Mutating an antibody Fv against a sunflower SUMO-like domain

The target was the putative rad60/SUMO-like domain, ubiquitin-related domain protein of Helianthus annuus.

Target sequence: MDNKISESGDSIKVIVKDQHDVKMYFMMKKDVPVKKLLLDYCRRQRLVFREVNFLLNGSRFQPHLTPNELEMETGDEFEAMSPVLGGAGA

Starting Fv, numbered sequentially along each chain: VH: QVQLVQSGAEVKKPGASVKVSCKASGYSITDHVFHWVRQAPGQGLEWIGEFLPNFIGMNYNEKFKSKATMTVDTSTNTAYMELSSLRSEDTAVYYCASGDLESSLVDMEYWGQGTLVTVSS VL: DIQMTQSPSSLSASVGDRVTITCSASSSVNYLYWYQQKPGKAPKLLIYDASKLQSGVPSRFSGSGSGTDYTFTISSLQPEDIATYYCQQSSPNYYTFGQGTKVEIK

Computed backbone of the complex, before any changes:
């Protein structure tokens, strides 16, 4: 199964990066709250969601909003800011 | 209250396909990540893949990419796995497992009872 | 892929004995689980994050380790602990189980 085949007008490709510019790429539906994507990122990185500050393209946002409501497009970036991201240092 | 209930045992001939179901209750399937795991008779556990119902794409163990297809039906709160081109070595118990997306440290908290798929000529 | 090797493959011990199972990874892992599987049943999560006890699991079960080497201990083996035990690592996009350790009562 190819992610390009799964890409449609109802989905976007989104980036989440940490404080060291290490990027993970996600596909998500445009009508799903971005919190679900950020929860999945935290799950994969073993981070506790409420302990991480996220920015969307450098700005604050409400996590319950969807990509449609946030007017997001493929290539938009979340930045994960954590005081205690393990092993990565200050 | 959280339960995963799987479809019943199947007996198939080589070359056939089978579709195993995993119905969730006690939560919305869209709030969990799902995993499929198999166990051949007398053998250990082998991870097949994971599926996130509200996201496009899934992660498969490379060994199973051409064997297994995972899907979900959110209207019936049910996850599915279809196994194609069955061979005798695909005889195994197939488990679904899930974890709450809110739980960043635990992925396979809830397990279905398993579905025995027997492939024999 | 990260390979997980458990030792021993099987063991037999008396009620009350301390039982130790090891799990070695082919490369460093950051997230490790231990499962119990009784005959004819689905696996049950006992330990997550190498050493944290899942809710409702008796305190005689414990885990430790980091990097490539992990240990699971039953401090005082009980008859109901007859089972096969599995370690499992999680990477961001991939999961690997150890081959299992069968524990029996003498």
């Amino acid at each position: 199964m190819d992610n390009k085949i799964s890409e449609s007008g109802d989905s976007i490709k989104v980036i989440v990066k940490d404080q060291h510019d290490v990027k993970m790429y996600f596909m998500m539906k445009k009508d799903v709250p971005v919190k679900k994507l950020l929860l999945d990122y935290c799950r994969r990185q073993r981070l506790v969601f409420r302990e991480v500050n996220f920015l969307l393209n450098g700005s604050r946002f409400q996590p319950h909003l969807t990509p449609n409501e946030l007017e997001m497009e493929t290539g938009d970036e979340f930045e994960a800011m954590s005081p205690v991201l393990g092993g990565a240092g200050a | 209250q959280v339960q995963l209930v799987q479809s019943g045992a199947e007996v198939k001939k080589p070359g056939a396909s089978v579709k195993v179901s995993c119905k969730a209750s006690g939560y919305s399937i869209t709030d969990h990540v799902f995993h499929w795991v198999r166990q051949a008779p007398g053998q250990g556990l082998e991870w097949i893949g994971e599926f996130l119902p509200n996201f496009i794409g899934m992660n498969y163990n490379e060994k199973f990419k051409s064997k297994a297809t995972m899907t979900v039906d959110t209207s019936t709160n049910t996850a599915y796995m279809e196994l194609s081109s069955l061979r005798s070595e695909d005889t195994a118990v197939y488990y679904c497992a899930s974890g709450d997306l809110e739980s960043s440290l635990v992925d396979m908290e809830y397990w279905g009872q398993g579905t025995l798929v027997t492939v024999s000529s | 892929d990260i390979q997980m090797t458990q030792s021993p493959s099987s063991l037999s011990a008396s009620v009350g004995d301390r039982v130790t199972i090891t799990c070695s990874a082919s490369s460093s892992v950051n997230y490790l689980y231990w499962y119990q599987q009784k005959p004819g049943k689905a696996p049950k999560l006992l330990i997550y994050d190498a050493s944290k006890l899942q809710s409702g699991v008796p305190s005689r079960f414990s885990g430790s380790g980091s990097g490539t080497d992990y240990t699971f201990t039953i401090s005082s083996l009980q008859p109901e602990d007859i089972a096969t035990y599995y370690c499992q690592q999680s990477s961001p996009n991939y999961y690997t189980f150890g081959q299992g350790t069968k524990v029996e009562i003498k």

However plausible, the structures and binding effects described here are computed predictions, not measurements.

1. Heavy-chain asparagine 54 to isoleucine (CDR-H2) and leucine 101 to isoleucine (CDR-H3) made predicted binding weaker. Ile54 kept the contact with target Val32, reached Lys36 and formed a backbone hydrogen bond with Lys29, while Ile101 stayed against target Leu39 and Asp40. The binder shifted, but these contacts did not explain the loss.

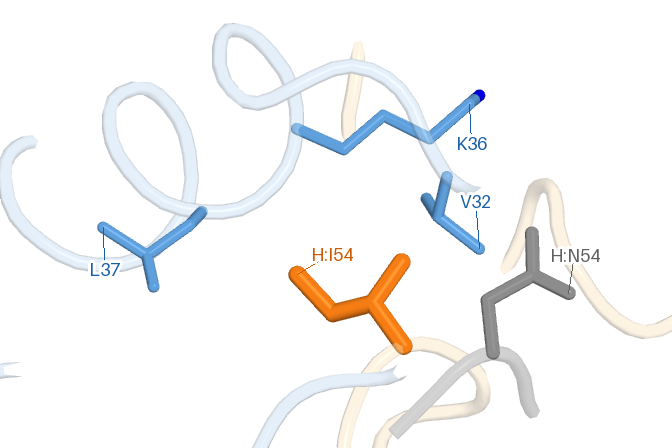
Heavy-chain asparagine 54 to isoleucine, with the old side chain gray, the new one orange, and target Val32, Lys36 and Leu37 blue. Only one of the repeated predictions is pictured each time, with dashes for its possible hydrogen bonds; the text counts only contacts that most of the models share.

2. Heavy-chain phenylalanine 55 to glutamine (CDR-H2), with leucine 101 to tyrosine and aspartate 107 to threonine (CDR-H3), was predicted to destabilize the complex. Position 55 left target Lys36 and Leu37 for Ile5, and Tyr101 moved onto target Arg43, which lost its salt bridge to position 107. Giving up both a hydrophobic anchor and a charge pair probably hurt.

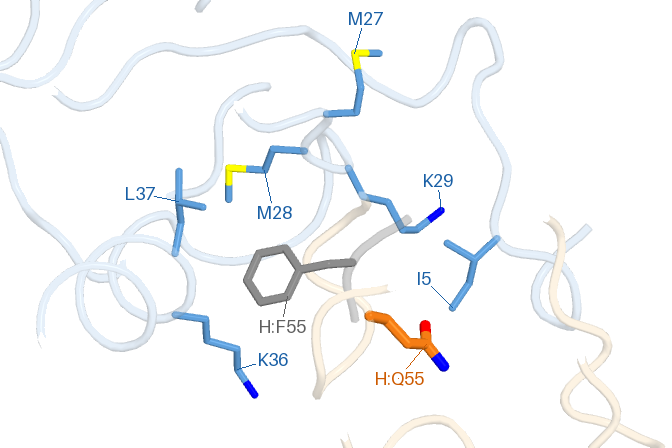
Heavy-chain phenylalanine 55 to glutamine, with target Ile5, Lys36 and Leu37.

3. For heavy-chain valine 33 to tyrosine (CDR-H1) and aspartate 107 to arginine, plus light-chain tyrosine 31 to isoleucine (CDR-L1), the predicted effect was negative. Tyr33 hydrogen-bonded to target Asp40 and Arg43, but Arg43 lost its salt bridges to heavy-chain positions 50 and 107, and Ile31 only grazed target Arg46. The arginine-rich target helix may have repelled the new arginine.

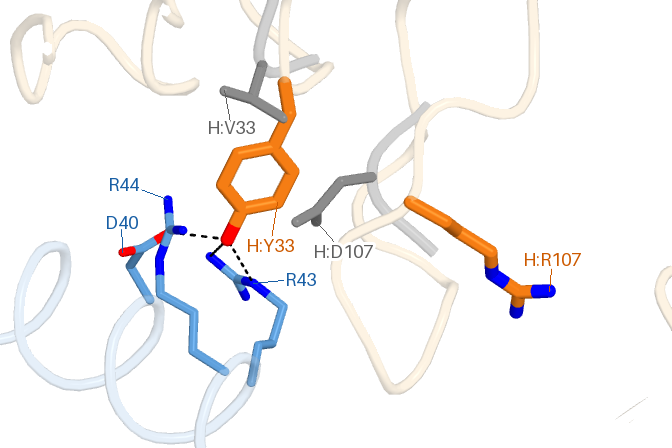
Heavy-chain valine 33 to tyrosine and aspartate 107 to arginine, with target Asp40, Arg43 and Arg44.

4. With heavy-chain leucine 52 to tyrosine (CDR-H2) and serine 104 to arginine (CDR-H3), predicted binding was much weaker. Leu52 had rested against target Asp40, and Ser104 had hydrogen-bonded to the backbone of target Leu47. The candidate could not be placed reliably, so crowding by the larger side chains is only a guess.

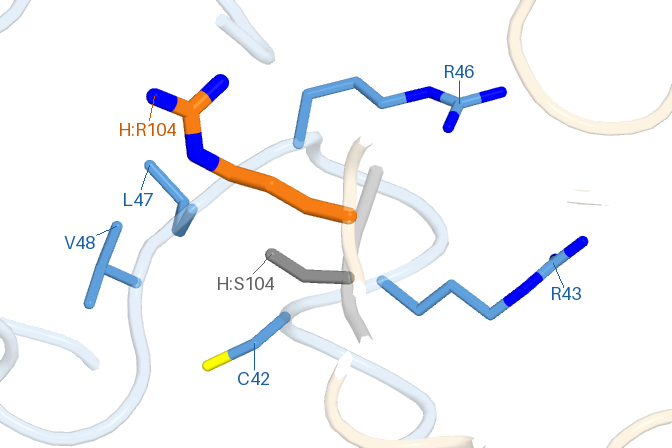
Heavy-chain serine 104 to arginine, with target Cys42, Arg46 and Leu47.

5. Heavy-chain phenylalanine 55 to isoleucine and leucine 101 to isoleucine, with light-chain asparagine 30 to lysine and tyrosine 31 to serine (CDR-L1), gave stronger predicted binding and became the incumbent. Ile55 added target Met28 to the Lys36 and Leu37 contacts, and Ile101 added target Arg43. Ser31 stayed against target Arg46, which Lys30 only brushed. CDR-H2 gained backbone hydrogen bonds to target Lys29 and Lys36, perhaps outweighing the lost salt bridge between heavy-chain Asp31 and target Lys36. No single mutation could be credited.

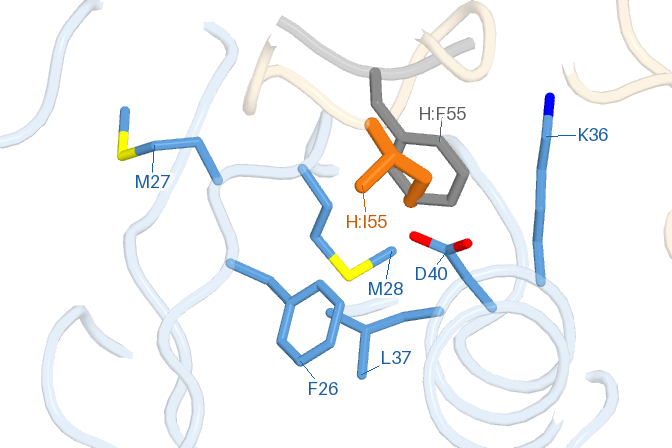
Heavy-chain phenylalanine 55 to isoleucine, with target Met28, Lys36 and Leu37.

6. This candidate combined heavy-chain isoleucine 55 to tyrosine with light-chain lysine 30 to arginine and tyrosine 95 to valine (CDR-L3). The predicted effect was negative. Arg30 hydrogen-bonded to target Gln45, but Tyr55 retained only target Met28. Valine, lacking a hydroxyl, could not replace the hydrogen bond from Tyr95 to target Arg43.

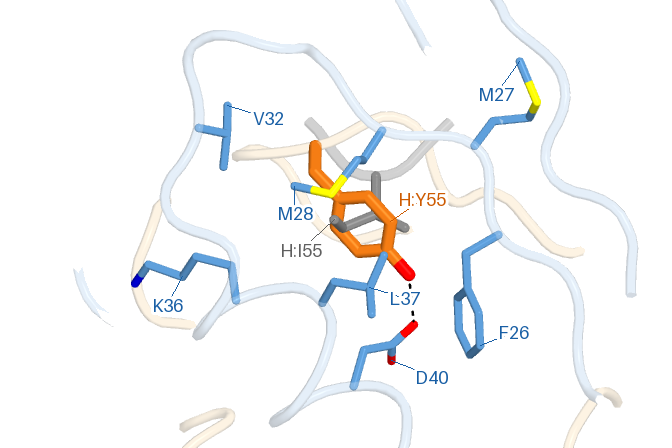
Heavy-chain isoleucine 55 to tyrosine, with target Met28, Lys36 and Leu37.

7. Heavy-chain histidine 35 to glutamine (CDR-H1) and proline 53 to tryptophan (CDR-H2) left predicted binding about the same, so the incumbent stayed. Position 35 still hardly reached target Arg43. Position 53 still held target Lys36 through its backbone, which may be why a very different side chain was tolerated.

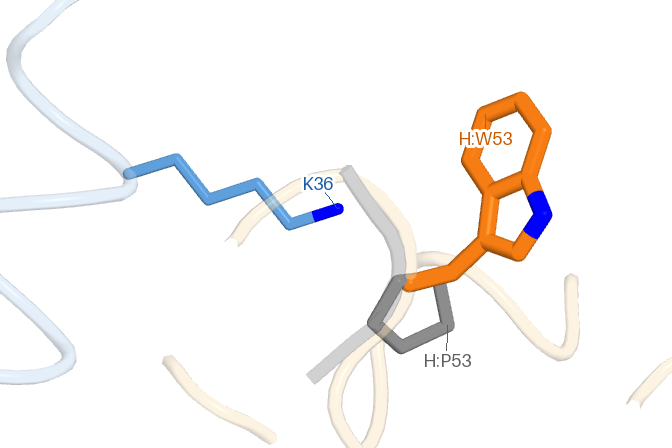
Heavy-chain proline 53 to tryptophan, with target Lys36.

8. Light-chain lysine 30 to valine and serine 31 to arginine were predicted to destabilize the complex. Both new side chains lay against target Arg46, but the binder moved and heavy-chain Glu50 lost its salt bridge to target Arg44. Setting one arginine against another may have driven the shift.

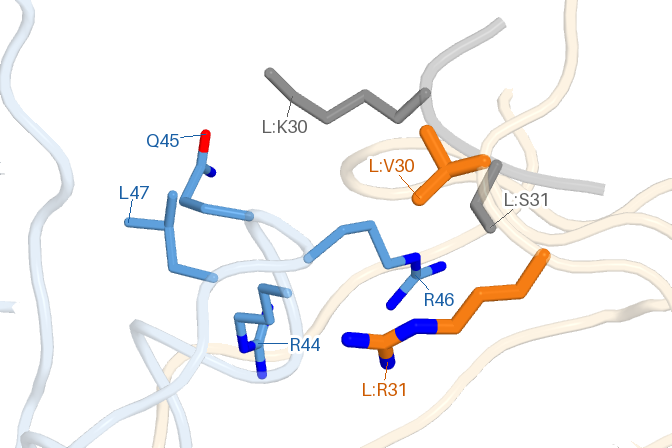
Light-chain lysine 30 to valine and serine 31 to arginine, with target Arg44, Gln45 and Arg46.

9. After heavy-chain glycine 57 to leucine (CDR-H2) and aspartate 107 to glycine, plus light-chain asparagine 93 to glycine (CDR-L3), predicted binding was far weaker. Leu57 settled against target Phe26 and Arg44. However, the new glycines removed the Asp107 salt bridges to target Arg43 and Arg46 and the Asn93 hydrogen bond to target Arg44. Added nonpolar contact apparently could not compensate.

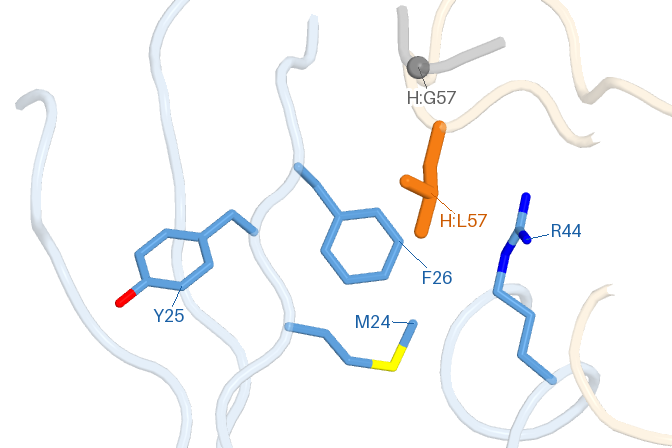
Heavy-chain glycine 57 to leucine, with target Met24, Phe26 and Arg44.

10. Heavy-chain isoleucine 55 to aspartate and glycine 57 to asparagine, with light-chain lysine 30 to serine, had a negative predicted effect. Asn57 hydrogen-bonded to the backbone of target Met27, and Ser30 made no lasting contact. Position 55 let go of target Met28, Lys36 and Leu37, a largely nonpolar patch that probably suited a carboxylate poorly.

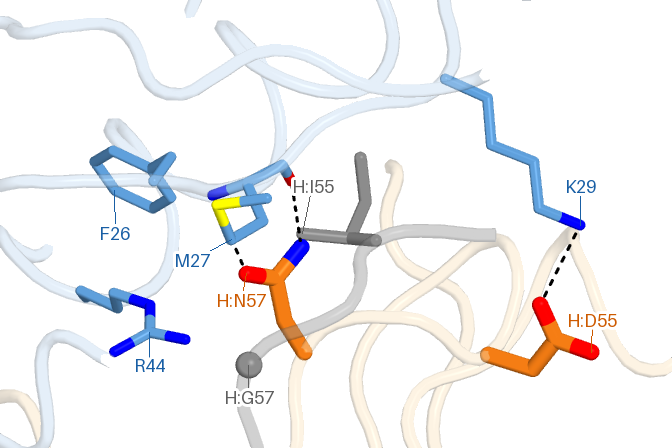
Heavy-chain isoleucine 55 to aspartate and glycine 57 to asparagine, with target Phe26, Met27 and Lys29.

11. Heavy-chain isoleucine 55 to serine and asparagine 59 to leucine (CDR-H2), with light-chain tyrosine 95 to leucine, were predicted to destabilize the complex greatly. Ser55 traded the target patch around Leu37 for Phe26 and hydrogen bonds to Asp40, while Leu59 leaned on target Arg44. Leu95 could not hydrogen-bond to target Arg43. As in candidate 6, positions 55 and 95 changed together, so their costs could not be separated.

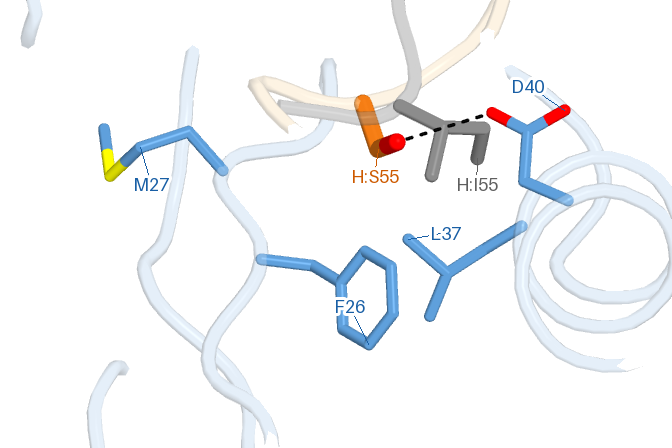
Heavy-chain isoleucine 55 to serine, with target Phe26, Leu37 and Asp40.

12. This candidate carried heavy-chain isoleucine 101 to valine and aspartate 107 to glutamate, plus light-chain lysine 30 to leucine and serine 90 to aspartate (CDR-L3). The predicted effect was strongly negative. No trustworthy arrangement emerged to show why. Asp107 and Ser90 had both engaged target Arg46, so geometry there may matter as much as complementary charge.

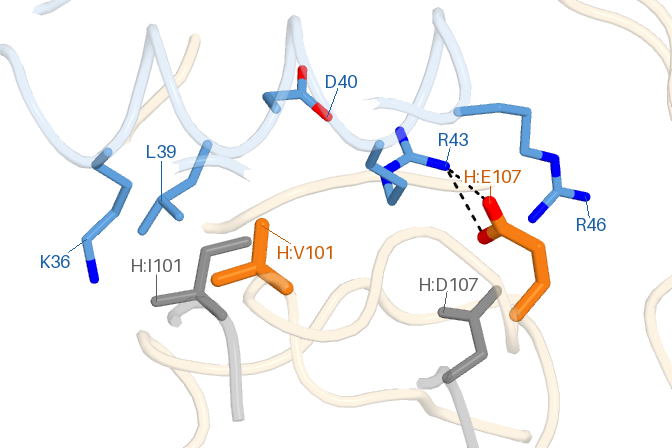
Heavy-chain isoleucine 101 to valine and aspartate 107 to glutamate, with target Leu39, Arg43 and Arg46.

13. Heavy-chain asparagine 54 to isoleucine and light-chain tyrosine 33 to phenylalanine (CDR-L1) were predicted to stabilize the complex, and both were carried forward. Ile54 gave up target Lys29 and lay against Val32 and Lys36, while Phe33 replaced a hydrogen bond to target Arg46 with packing. Heavy-chain Asp31 regained its salt bridge to target Lys36. Ile54 had also appeared in candidate 1, so either its value depended on context or Phe33 supplied the gain.

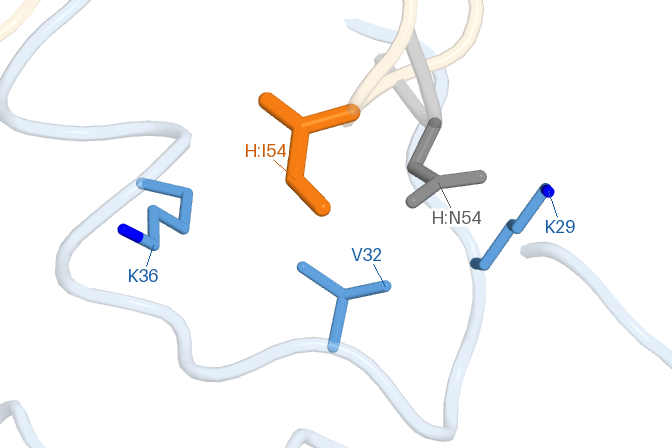
Heavy-chain asparagine 54 to isoleucine, with target Lys29, Val32 and Lys36.

14. With heavy-chain proline 53 to aspartate, isoleucine 55 to phenylalanine and serine 103 to aspartate (CDR-H3), predicted binding was stronger, giving a new incumbent. Asp53 formed a salt bridge with target Lys29, where the incumbent's proline had no stable partner. Phe55 left target Lys36 but added Phe26 and Met28 to Leu37 and Asp40. Position 103 remained without a steady contact, so the charge pair and broader aromatic packing were the likelier contributors.

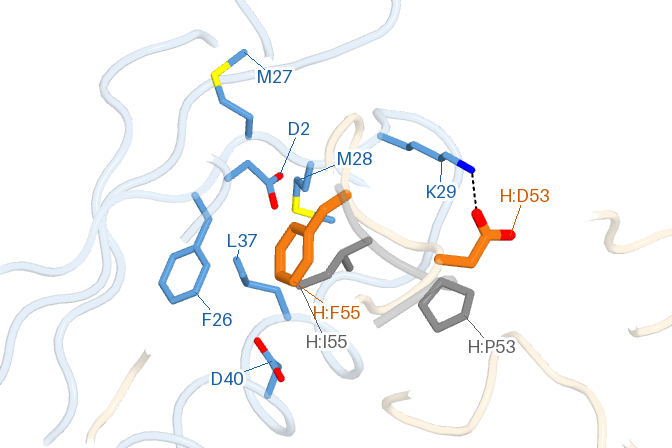
Heavy-chain proline 53 to aspartate and isoleucine 55 to phenylalanine, with target Phe26, Met28, Lys29 and Leu37.

15. Heavy-chain aspartate 53 to proline, isoleucine 56 to tyrosine and glycine 57 to tyrosine (CDR-H2), plus glutamate 102 to serine (CDR-H3), made predicted binding much weaker. Removing the acids broke the salt bridges to target Lys29 and Lys35. Position 56 also lost target Ser11, Met27 and Lys29, and both tyrosines lay near the target's N-terminus, apparently a poor exchange.

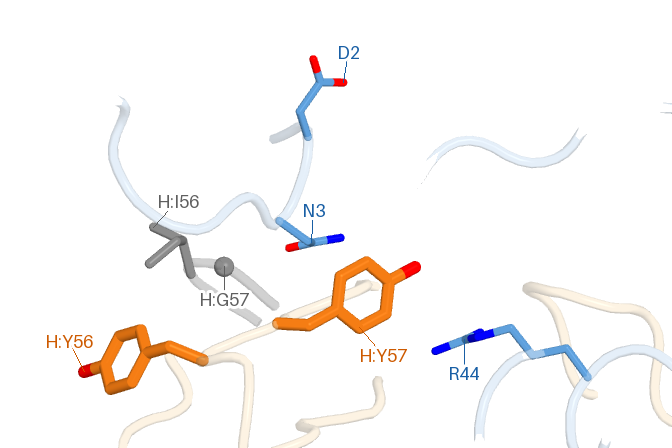
Heavy-chain isoleucine 56 to tyrosine and glycine 57 to tyrosine, with target Asp2, Asn3 and Arg44.

16. For heavy-chain phenylalanine 55 to glycine and light-chain phenylalanine 33 to tyrosine, the predicted effect was negative. Tyr33 recovered its hydrogen bond to target Arg46. Glycine, though, had no side chain to fill the space among target Phe26, Met28 and Leu37, which was probably the main cost.

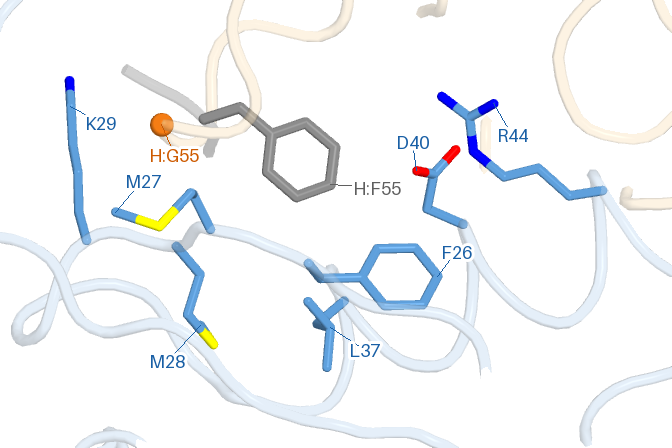
Heavy-chain phenylalanine 55 to glycine, with target Phe26, Met28 and Leu37.

17. Heavy-chain isoleucine 56 to tyrosine and asparagine 59 to glutamate, with light-chain phenylalanine 33 to tryptophan, were predicted to destabilize the complex severely. Glu59 only skimmed target Arg44, and Trp33 stayed on target Arg46. Tyr56 reached target Met28 but lost the backbone hydrogen bond to Met27, while heavy-chain Phe55 lost target Met28 and Leu37. The tyrosine may have displaced its neighbor.

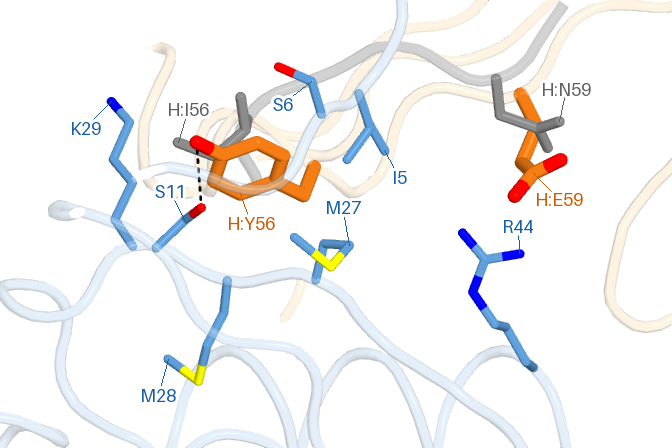
Heavy-chain isoleucine 56 to tyrosine and asparagine 59 to glutamate, with target Ser11, Met28, Lys29 and Arg44.

Candidate 14 was the best overall, with much stronger predicted binding than the starting Fv. It carried heavy-chain Asp53, Ile54, Ile101 and Asp103 and light-chain Lys30, Ser31 and Phe33, with heavy-chain position 55 back at phenylalanine.

Final Fv: VH: QVQLVQSGAEVKKPGASVKVSCKASGYSITDHVFHWVRQAPGQGLEWIGEFLDIFIGMNYNEKFKSKATMTVDTSTNTAYMELSSLRSEDTAVYYCASGDIEDSLVDMEYWGQGTLVTVSS VL: DIQMTQSPSSLSASVGDRVTITCSASSSVKSLFWYQQKPGKAPKLLIYDASKLQSGVPSRFSGSGSGTDYTFTISSLQPEDIATYYCQQSSPNYYTFGQGTKVEIK

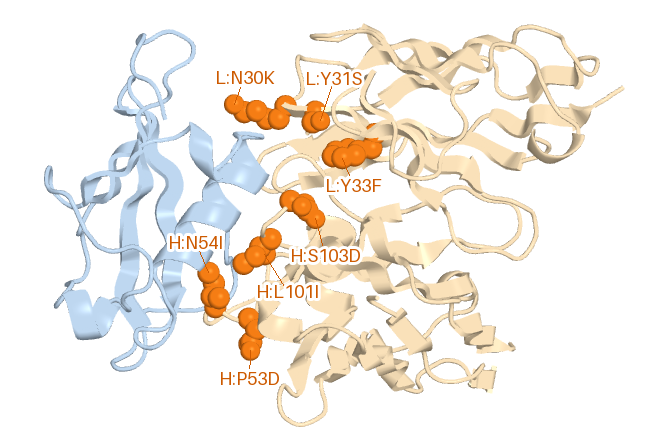
The final complex, with the target pale blue, the binder pale orange and side chains that differ from the start as orange spheres.

Mutations always came in groups, so preferences at single positions are inferred. The predictions favored a hydrophobic CDR-H2 tip, with heavy-chain Ile54 and Ile56 hydrogen-bonding to the target backbone and phenylalanine or isoleucine at 55 covering the patch around target Met28 and Leu37. Nearby, heavy-chain Ile101 covered target Leu39. They also favored heavy-chain acids facing the target's basic residues: Asp31 for Lys36, Asp53 for Lys29, Glu102 for Lys35, Glu50 for Arg43 and Arg44, and Asp107 for Arg43 and Arg46. Light-chain Phe33, Ser90 and Tyr95 supported those arginines with packing or hydrogen bonds, and the small heavy-chain Ser104 reached the backbone of target Leu47.

The predictions disfavored candidates with a polar residue or glycine at heavy-chain 55, tyrosine at heavy-chain 56, or arginine at heavy-chain 104 or light-chain 31. Every tested replacement of heavy-chain Gly57, heavy-chain Asp107 or light-chain Tyr95 also came with weaker predicted binding.